We begin with a 70-residue minibinder sitting against its target, an aspartate kinase from unclassified Candidatus Peregrinibacteria, or possibly one domain of that enzyme. Every structure and binding effect here is a computational prediction, with no experimental measurement behind it.

The target: MLKIPHAVRKIILKNSLLKFGIHHKLLNLAQVAKFIKPLVSAQTKKNVTENAIHMSLSRLQKNLSKLIPDKNNYFEIDNITINSNLCAISFLKTEETHKNINNLYNKIQKEKGYITITEGGSIITIILEEKYLKAVQQTIKQRVKYIYTSLASLGITFPEKYLKMPGLLYLIIQQIALQNINIVELASTTTEFIIYLDQKDVMLAFDTIFQKFSKNQI

The starting binder: DNFTEAEMDQIIDEFAAEYGNLDEEKYPELGPLMTAWDYLEEDDPNELPIARALVAAVKKYFPDFYAQFQ

In silico complex, binder last:
């Protein structure tokens, strides 16, 4: 049977959003107490008051730097790269869209332009430099399912030793999500993970990942 | 006093609910003892020693509160 502080600590540390919010003092602790009260009562088998939970959260918040390191020491990344002025365009996957996209790909590759293709079950999405958007719209006449302009990519490279270690990609995505940044598209290849997001968010995303996962040399 | 483990648990729970943000300079051992209590694991062998020390500190610094349980 858990003690009240143990139950509170367990609930908070298992929820990455609550952990982040309490660590950075962003949350109303009385409201958090109300929110978790049913689970605390269930885990302790007690009729726990909101005030008891609130005080336990307050003590936890004071000591959270000792429990949650600001940096994950299990993973370090090698390099972060940014490509700006991108756009994403999605089409229904048909034989004709495949043909047209392949032709476009070859043309852009001849110019050494940036283009990637993501193929799902029913949708095919291309991501390319925004300067090519007009050419795509003139060349591919099929109906656009989705278009997103003013994108940037955040390319993250990591050591090969992490290929068989679970958790790195989750921690990266967790950090982006905690900043309330929407991810438009994802890609990965071997030791590289690429996140496509609104260009307005790329510097915050970069800083977030750099602070969390880069070697601390200062 | 010879409180049972359940009685000490109740005293600590009610104390923590009312006095959870203490001035550590005014009550020097209460802060460390509350932290030790907060970080107990399930089936921790230190639970009983910490509970006894914490109830003793509550008696020392908050005798009117402590008297409610006698």
């Amino acid at each position: 049977m858990l003690k009240i502080p143990h139950a509170v600590r367990k609930i908070i540390l298992k929820n990455s959003l609550l952990k982040f919010g309490i660590h950075h003092k962003l949350l109303n602790l009385a409201q958090v107490a109300k929110f978790i009260k049913p689970l605390v009562s269930a885990q302790t088998k007690k009729n726990v008051t909101e005030n008891a939970i609130h005080m336990s959260l307050s003590r936890l918040q004071k000591n959270l730097s000792k429990l949650i390191p600001d940096k994950n020491n299990y993973f370090e990344i090698d390099n972060i790269t940014i490509n700006s002025n991108l756009c994403a365009i999605s089409f229904l996957k048909t034989e004709e869209t495949h043909k047209n996209i392949n032709n476009l790909y070859n043309k852009i590759q001849k110019e050494k332009g940036y283009i990637t293709i993501t193929e799902g079950g029913s949708i095919i999405t291309i991501i390319l430099e925004e300067k090519y958007l007009k050419a795509v719209q003139q060349t591919i006449k099929q109906r656009v399912k989705y278009i997103y302009t003013s994108l940037a990519s955040l390319g993250i490279t990591f050591p090969e030793k992490y290929l068989k270690m679970p958790g790195l990609l989750y921690l990266i995505i967790q950090q982006i999500a905690l900043q309330n940044i929407n991810i438009v598209e994802l890609a990965s290849t071997t030791t590289e993970f690429i996140i496509y997001l609104d260009q307005k968010d790329v510097m915050l995303a970069f800083d977030t990942i750099f602070q969390k996962f880069s070697k601390n040399q200062i | 006093d010879n409180f049972t483990e359940a009685e000490m648990d109740q005293i600590i729970d009610e104390f923590a609910a009312e006095y959870g943000n203490l001035d550590e300079e005014k009550y020097p051992e209460l802060g460390p003892l509350m932290t030790a209590w907060d970080y107990l694991e399930e089936d921790d062998p230190n639970e009983l020693p910490i509970a006894r020390a914490l109830v003793a500190a509550v008696k020392k610094y908050f005798p009117d509160f402590y008297a409610q349980f006698q």

The binder's first helix lays D9 and D13 against the target's K3 and K46, and A17 against N51 and A52. Its second helix and the following loop reach the target's L2, K3, P5, R9 and R59, while E47 on the third helix pairs with K3. Mutations are always in the binder, and each trial is compared with the best design so far, the baseline.

## Trial 1: D9N

D9 packs against the target's K3 and forms salt bridges with K3 and K46. Swap it for its neutral amide, and predicted binding is essentially unchanged. N9 only grazes K3, which suggests that aspartate's salt bridges contribute little here. We keep D9.

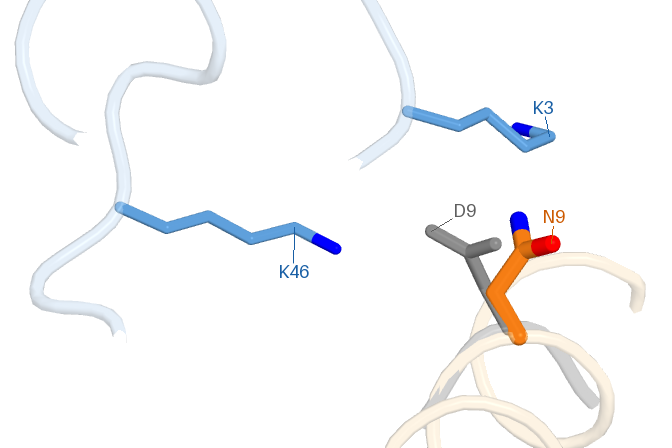
D9N near the target's K3 and K46, with the old side chain gray, the new one orange and target residues blue. These views use one predicted model apiece and draw its polar contacts as dashes; the text counts only contacts that most of the models share.

## Trial 2: W37E/E42G

W37, on the second helix, rests against the target's K3, and E42, in the next loop, against L2. Replacing both makes the modelled interaction much weaker, and no reliable pose emerges. Losing the large ring or loosening the loop could be responsible. Both mutations are dropped.

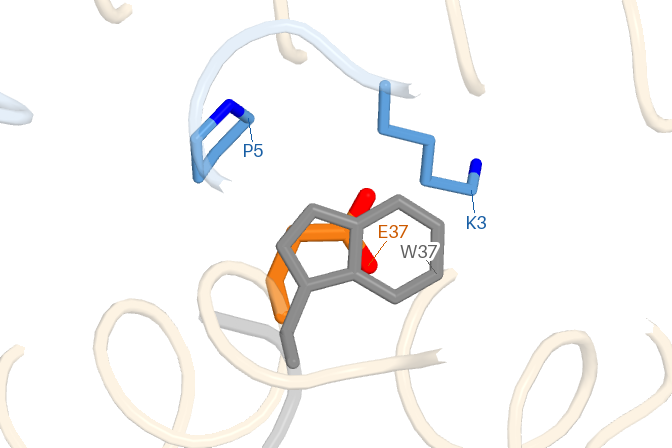
W37E with the target's K3 and P5.

## Trial 3: A17L

A17 packs on the target's A52 and makes a backbone hydrogen bond to N51. With leucine here, predicted binding is sharply reduced, and the binder cannot be placed with confidence. This close approach probably suits a small side chain, so alanine stays.

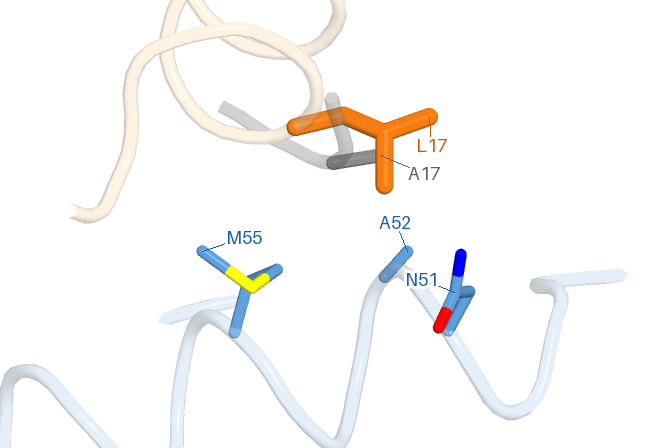
A17L with the target's N51, A52 and M55.

## Trial 4: T35L/Y39M

Both positions lie on the second helix, where T35 brushes the target's N63 and Y39 packs on R9. The double mutant is a better predicted binder. L35 settles against N63 and L67, while M39 keeps R9 and also reaches L67. Covering that target leucine with nonpolar side chains plausibly helps, though we cannot divide the credit. This becomes the baseline.

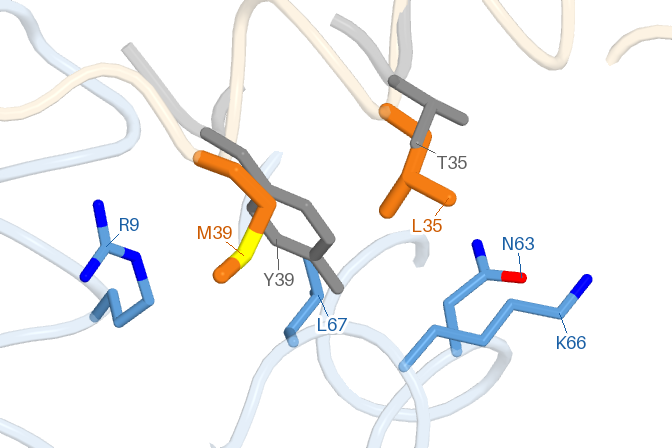
Y39M and T35L with the target's R9, N63, K66 and L67.

## Trial 5: D9E

In this baseline, D9 has a salt bridge only to the target's K3. Lengthening it by one carbon is predicted to boost binding. E9 packs on K3 and bridges both K3 and K46, and the binder's L40 also meets K3. Since removing the charge earlier made little difference, the longer reach may be what lets an acid pay off. We carry E9 forward.

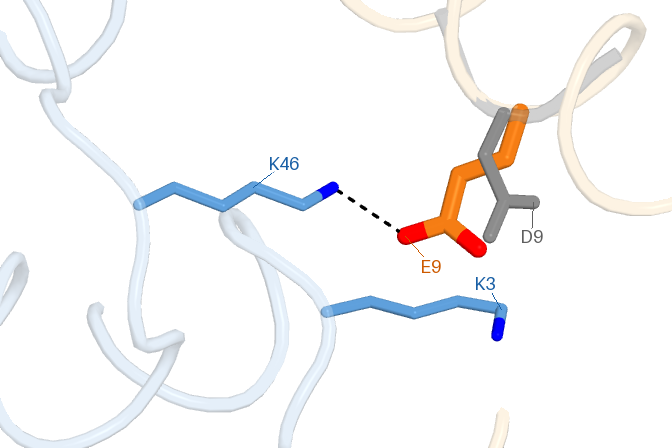
D9E with the target's K3 and K46.

## Trial 6: A16M/F62Y

A16, on the first helix, lightly touches the target's M55 and R59; the binder's F62, in a loop, has no lasting target contact. Predicted binding is improved. M16 lies against R59, while Y62 still makes no steady contact.

Elsewhere, G20 gains a backbone hydrogen bond to the target's R59, L35 reaches K66 and W37 reaches P5, though M39 loses its packing on R9 and L40 on K3. Methionine along the arginine is an attractive explanation, but neither mutation is tested alone. Both join the baseline.

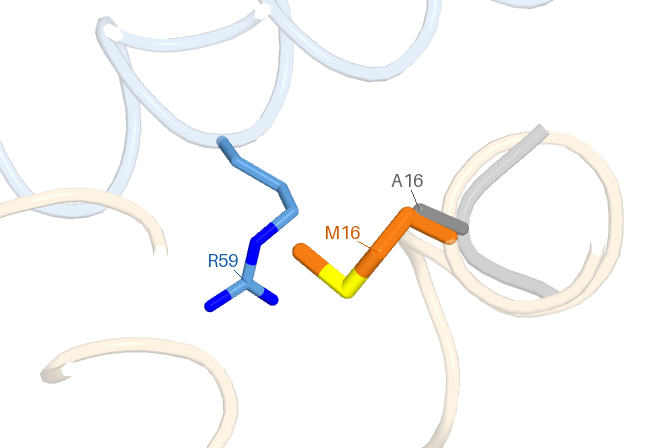
A16M with the target's R59.

## Trial 7: G20E/W37V

G20, in a loop, makes that backbone bond to the target's R59, and W37 packs on K3 and P5. This pair is predicted to diminish binding greatly. The pose shifts: E20 meets M55 and hydrogen-bonds to S58, V37 touches L2, and the binder's E9 loses K3. Valine may be too small to hold the tryptophan's place, though the glutamate could also contribute. We keep neither.

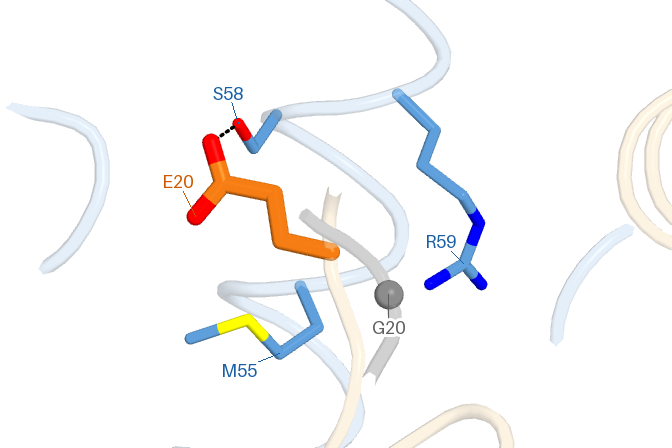
G20E with the target's M55, S58 and R59.

## Trial 8: M16I/E24I

M16 rests on the target's R59, and the loop residue E24 forms salt bridges with R59 and K62. Two isoleucines give a far poorer predicted binder, with no trustworthy pose. Branching at position 16 may fit badly, or the lost charge at 24 may matter. The baseline stands.

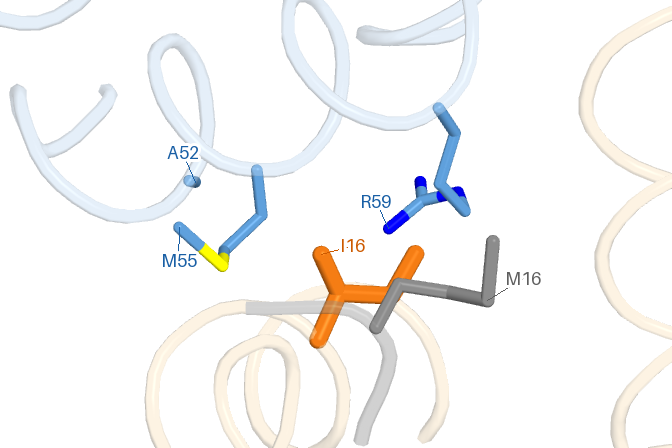
M16I with the target's A52, M55 and R59.

## Trial 9: G20E

Now G20, whose backbone bonds to the target's R59, is changed alone. The modelled interaction gets weaker. E20 packs on M55 instead, and although M16 gains a backbone bond to R59, the binder's E24, M34 and L35 each lose a contact. Glycine probably permits a loop shape that glutamate disturbs, so it stays. The drop is smaller than in trial 7, suggesting that W37V adds harm of its own.

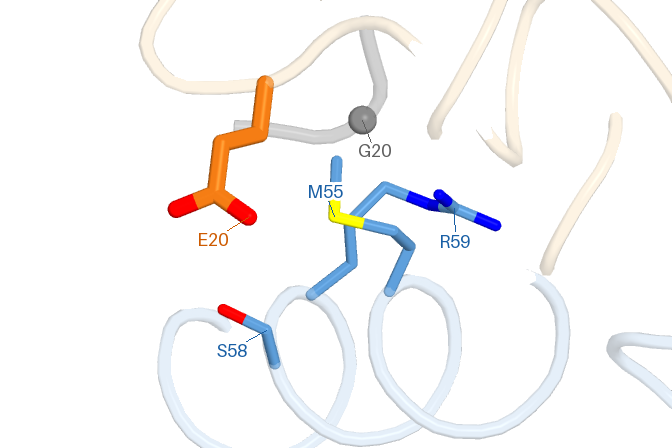
G20E with the target's M55, S58 and R59.

## Trial 10: E41Y

E41, in the loop after the second helix, hydrogen-bonds to the target's H6 and forms a salt bridge with R9. With tyrosine, predicted binding is reduced. Y41 only skims those two residues, and contacts around R59 rearrange. A neutral ring apparently cannot replace the carboxylate here, and we retain E41.

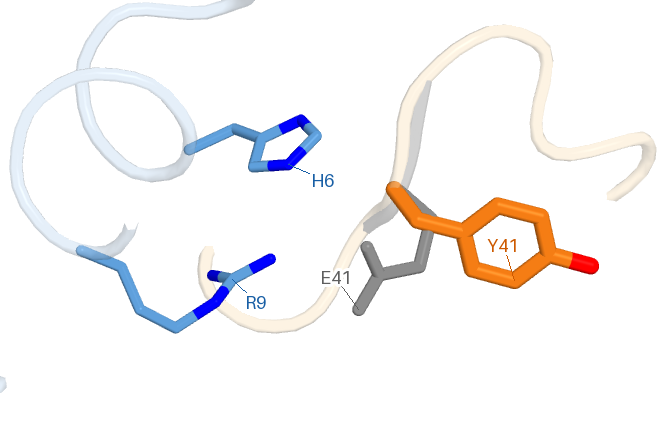
E41Y with the target's H6 and R9.

## Trial 11: E9R/L35K

E9 pairs with the target's K3 and K46, while L35 packs on N63, K66 and L67. Making both positive leaves the modelled interaction far weaker, without a dependable pose. Each new charge would face target lysine, so repulsion is a likely cause at either site. Neither is kept.

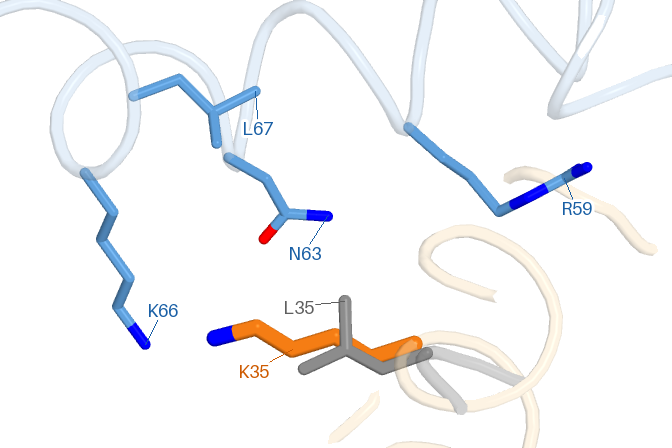
L35K with the target's R59, N63, K66 and L67.

## Trial 12: E9L/D38Q

Here E9, the partner of the target's K3 and K46, changes along with D38. That second-helix residue packs on P5 and L67, bonds through its backbone to R9 and forms a salt bridge with R59. Predicted binding is greatly reduced, and no convincing pose is found. Removing two acids from a positive surface plausibly explains it, though their shares are unknown. Both acids stay.

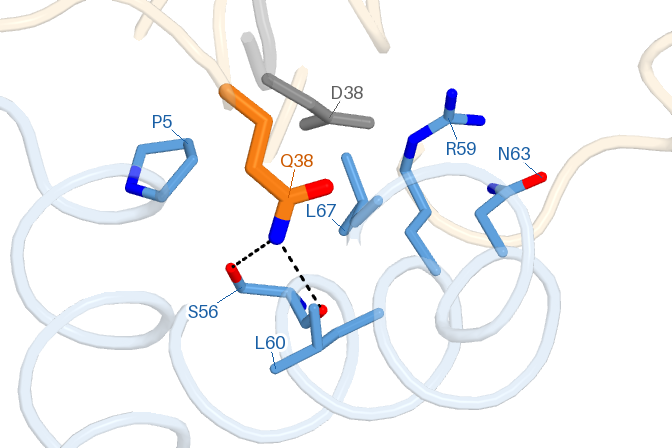
D38Q with the target's P5, S56, R59, L60, N63 and L67.

## Trial 13: D13V/L22I

D13 packs on the target's I4 and pairs with K46; the loop residue L22 hardly touches K62. The result is a poorer predicted binder. V13 keeps I4 but gives up the salt bridge, and I22 remains marginal. The binder's W37 also loses P5, and M39 loses L67. The missing charge is a reasonable suspect, although it is not isolated. We discard the pair.

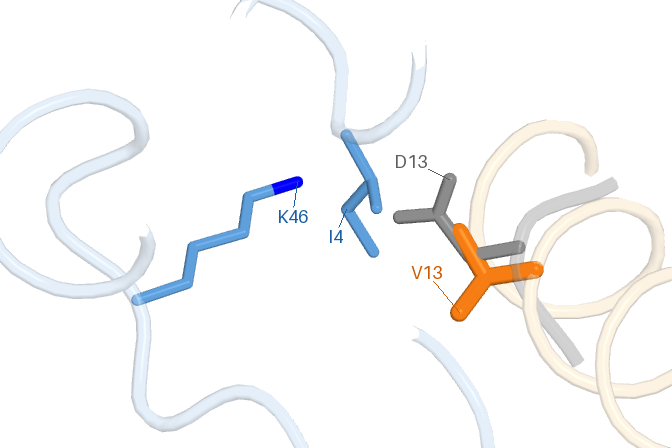
D13V with the target's I4 and K46.

## Trial 14: L35W

L35 lies against the target's N63, K66 and L67. With tryptophan, predicted binding is about the same. W35 holds N63 and L67 but not K66, and other contacts are both gained and lost. The site seems to accept a larger nonpolar group without rewarding it, so leucine remains.

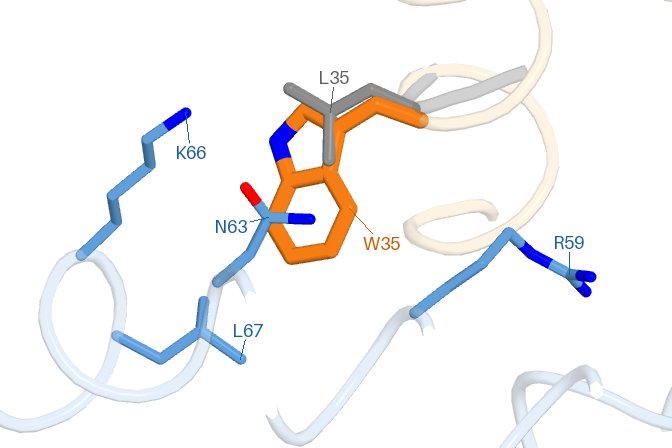
L35W with the target's R59, N63, K66 and L67.

## Trial 15: A17L/L40T

A17 touches the target's N51 and A52, and L40, in a loop, makes a backbone hydrogen bond to R9. Together these mutations are predicted to diminish binding severely. L17 packs on N51 and A52, and T40 adds hydrogen bonds to K3, but the binder's E9 loses K3 and D13 loses I4. Bulk at 17 may displace the first helix, consistent with trial 3; the effect of T40 is unresolved. Neither is adopted.

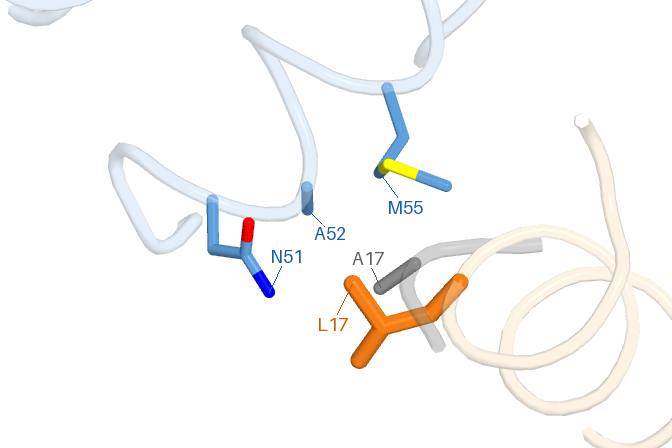
A17L with the target's N51, A52 and M55.

## What the target wants

The best design is the one from trial 6, carrying D9E/A16M/T35L/Y39M/F62Y. It is a far better predicted binder than the start, with a confidently modelled interface.

Its sequence: DNFTEAEMEQIIDEFMAEYGNLDEEKYPELGPLMLAWDMLEEDDPNELPIARALVAAVKKYYPDFYAQFQ

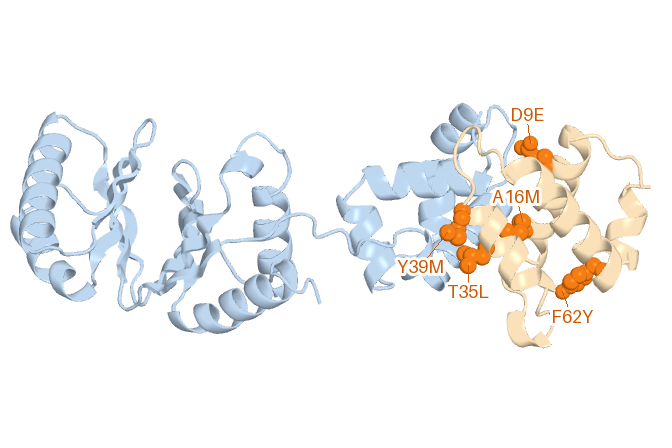
The final complex, with the target pale blue, the binder pale orange and side chains that differ from the start as orange spheres.

The predictions favor acids facing this target's lysines and arginines. The clearest cases are glutamate at binder position 9, reaching K3 and K46, and at 41, meeting H6 and R9. Evidence for the binder's D13, E24 and D38 comes from paired mutations, and E47 is untested.

They also favor nonpolar packing among those charges: binder L35 and M39 on the target's L67, M16 along R59, and W37 on K3 and P5, though these choices rest largely on combined changes. Keep alanine at binder position 17 and glycine at 20. Avoid extra bulk at those two sites, stripping the interface of its acids, and placing positive charge opposite the target's own.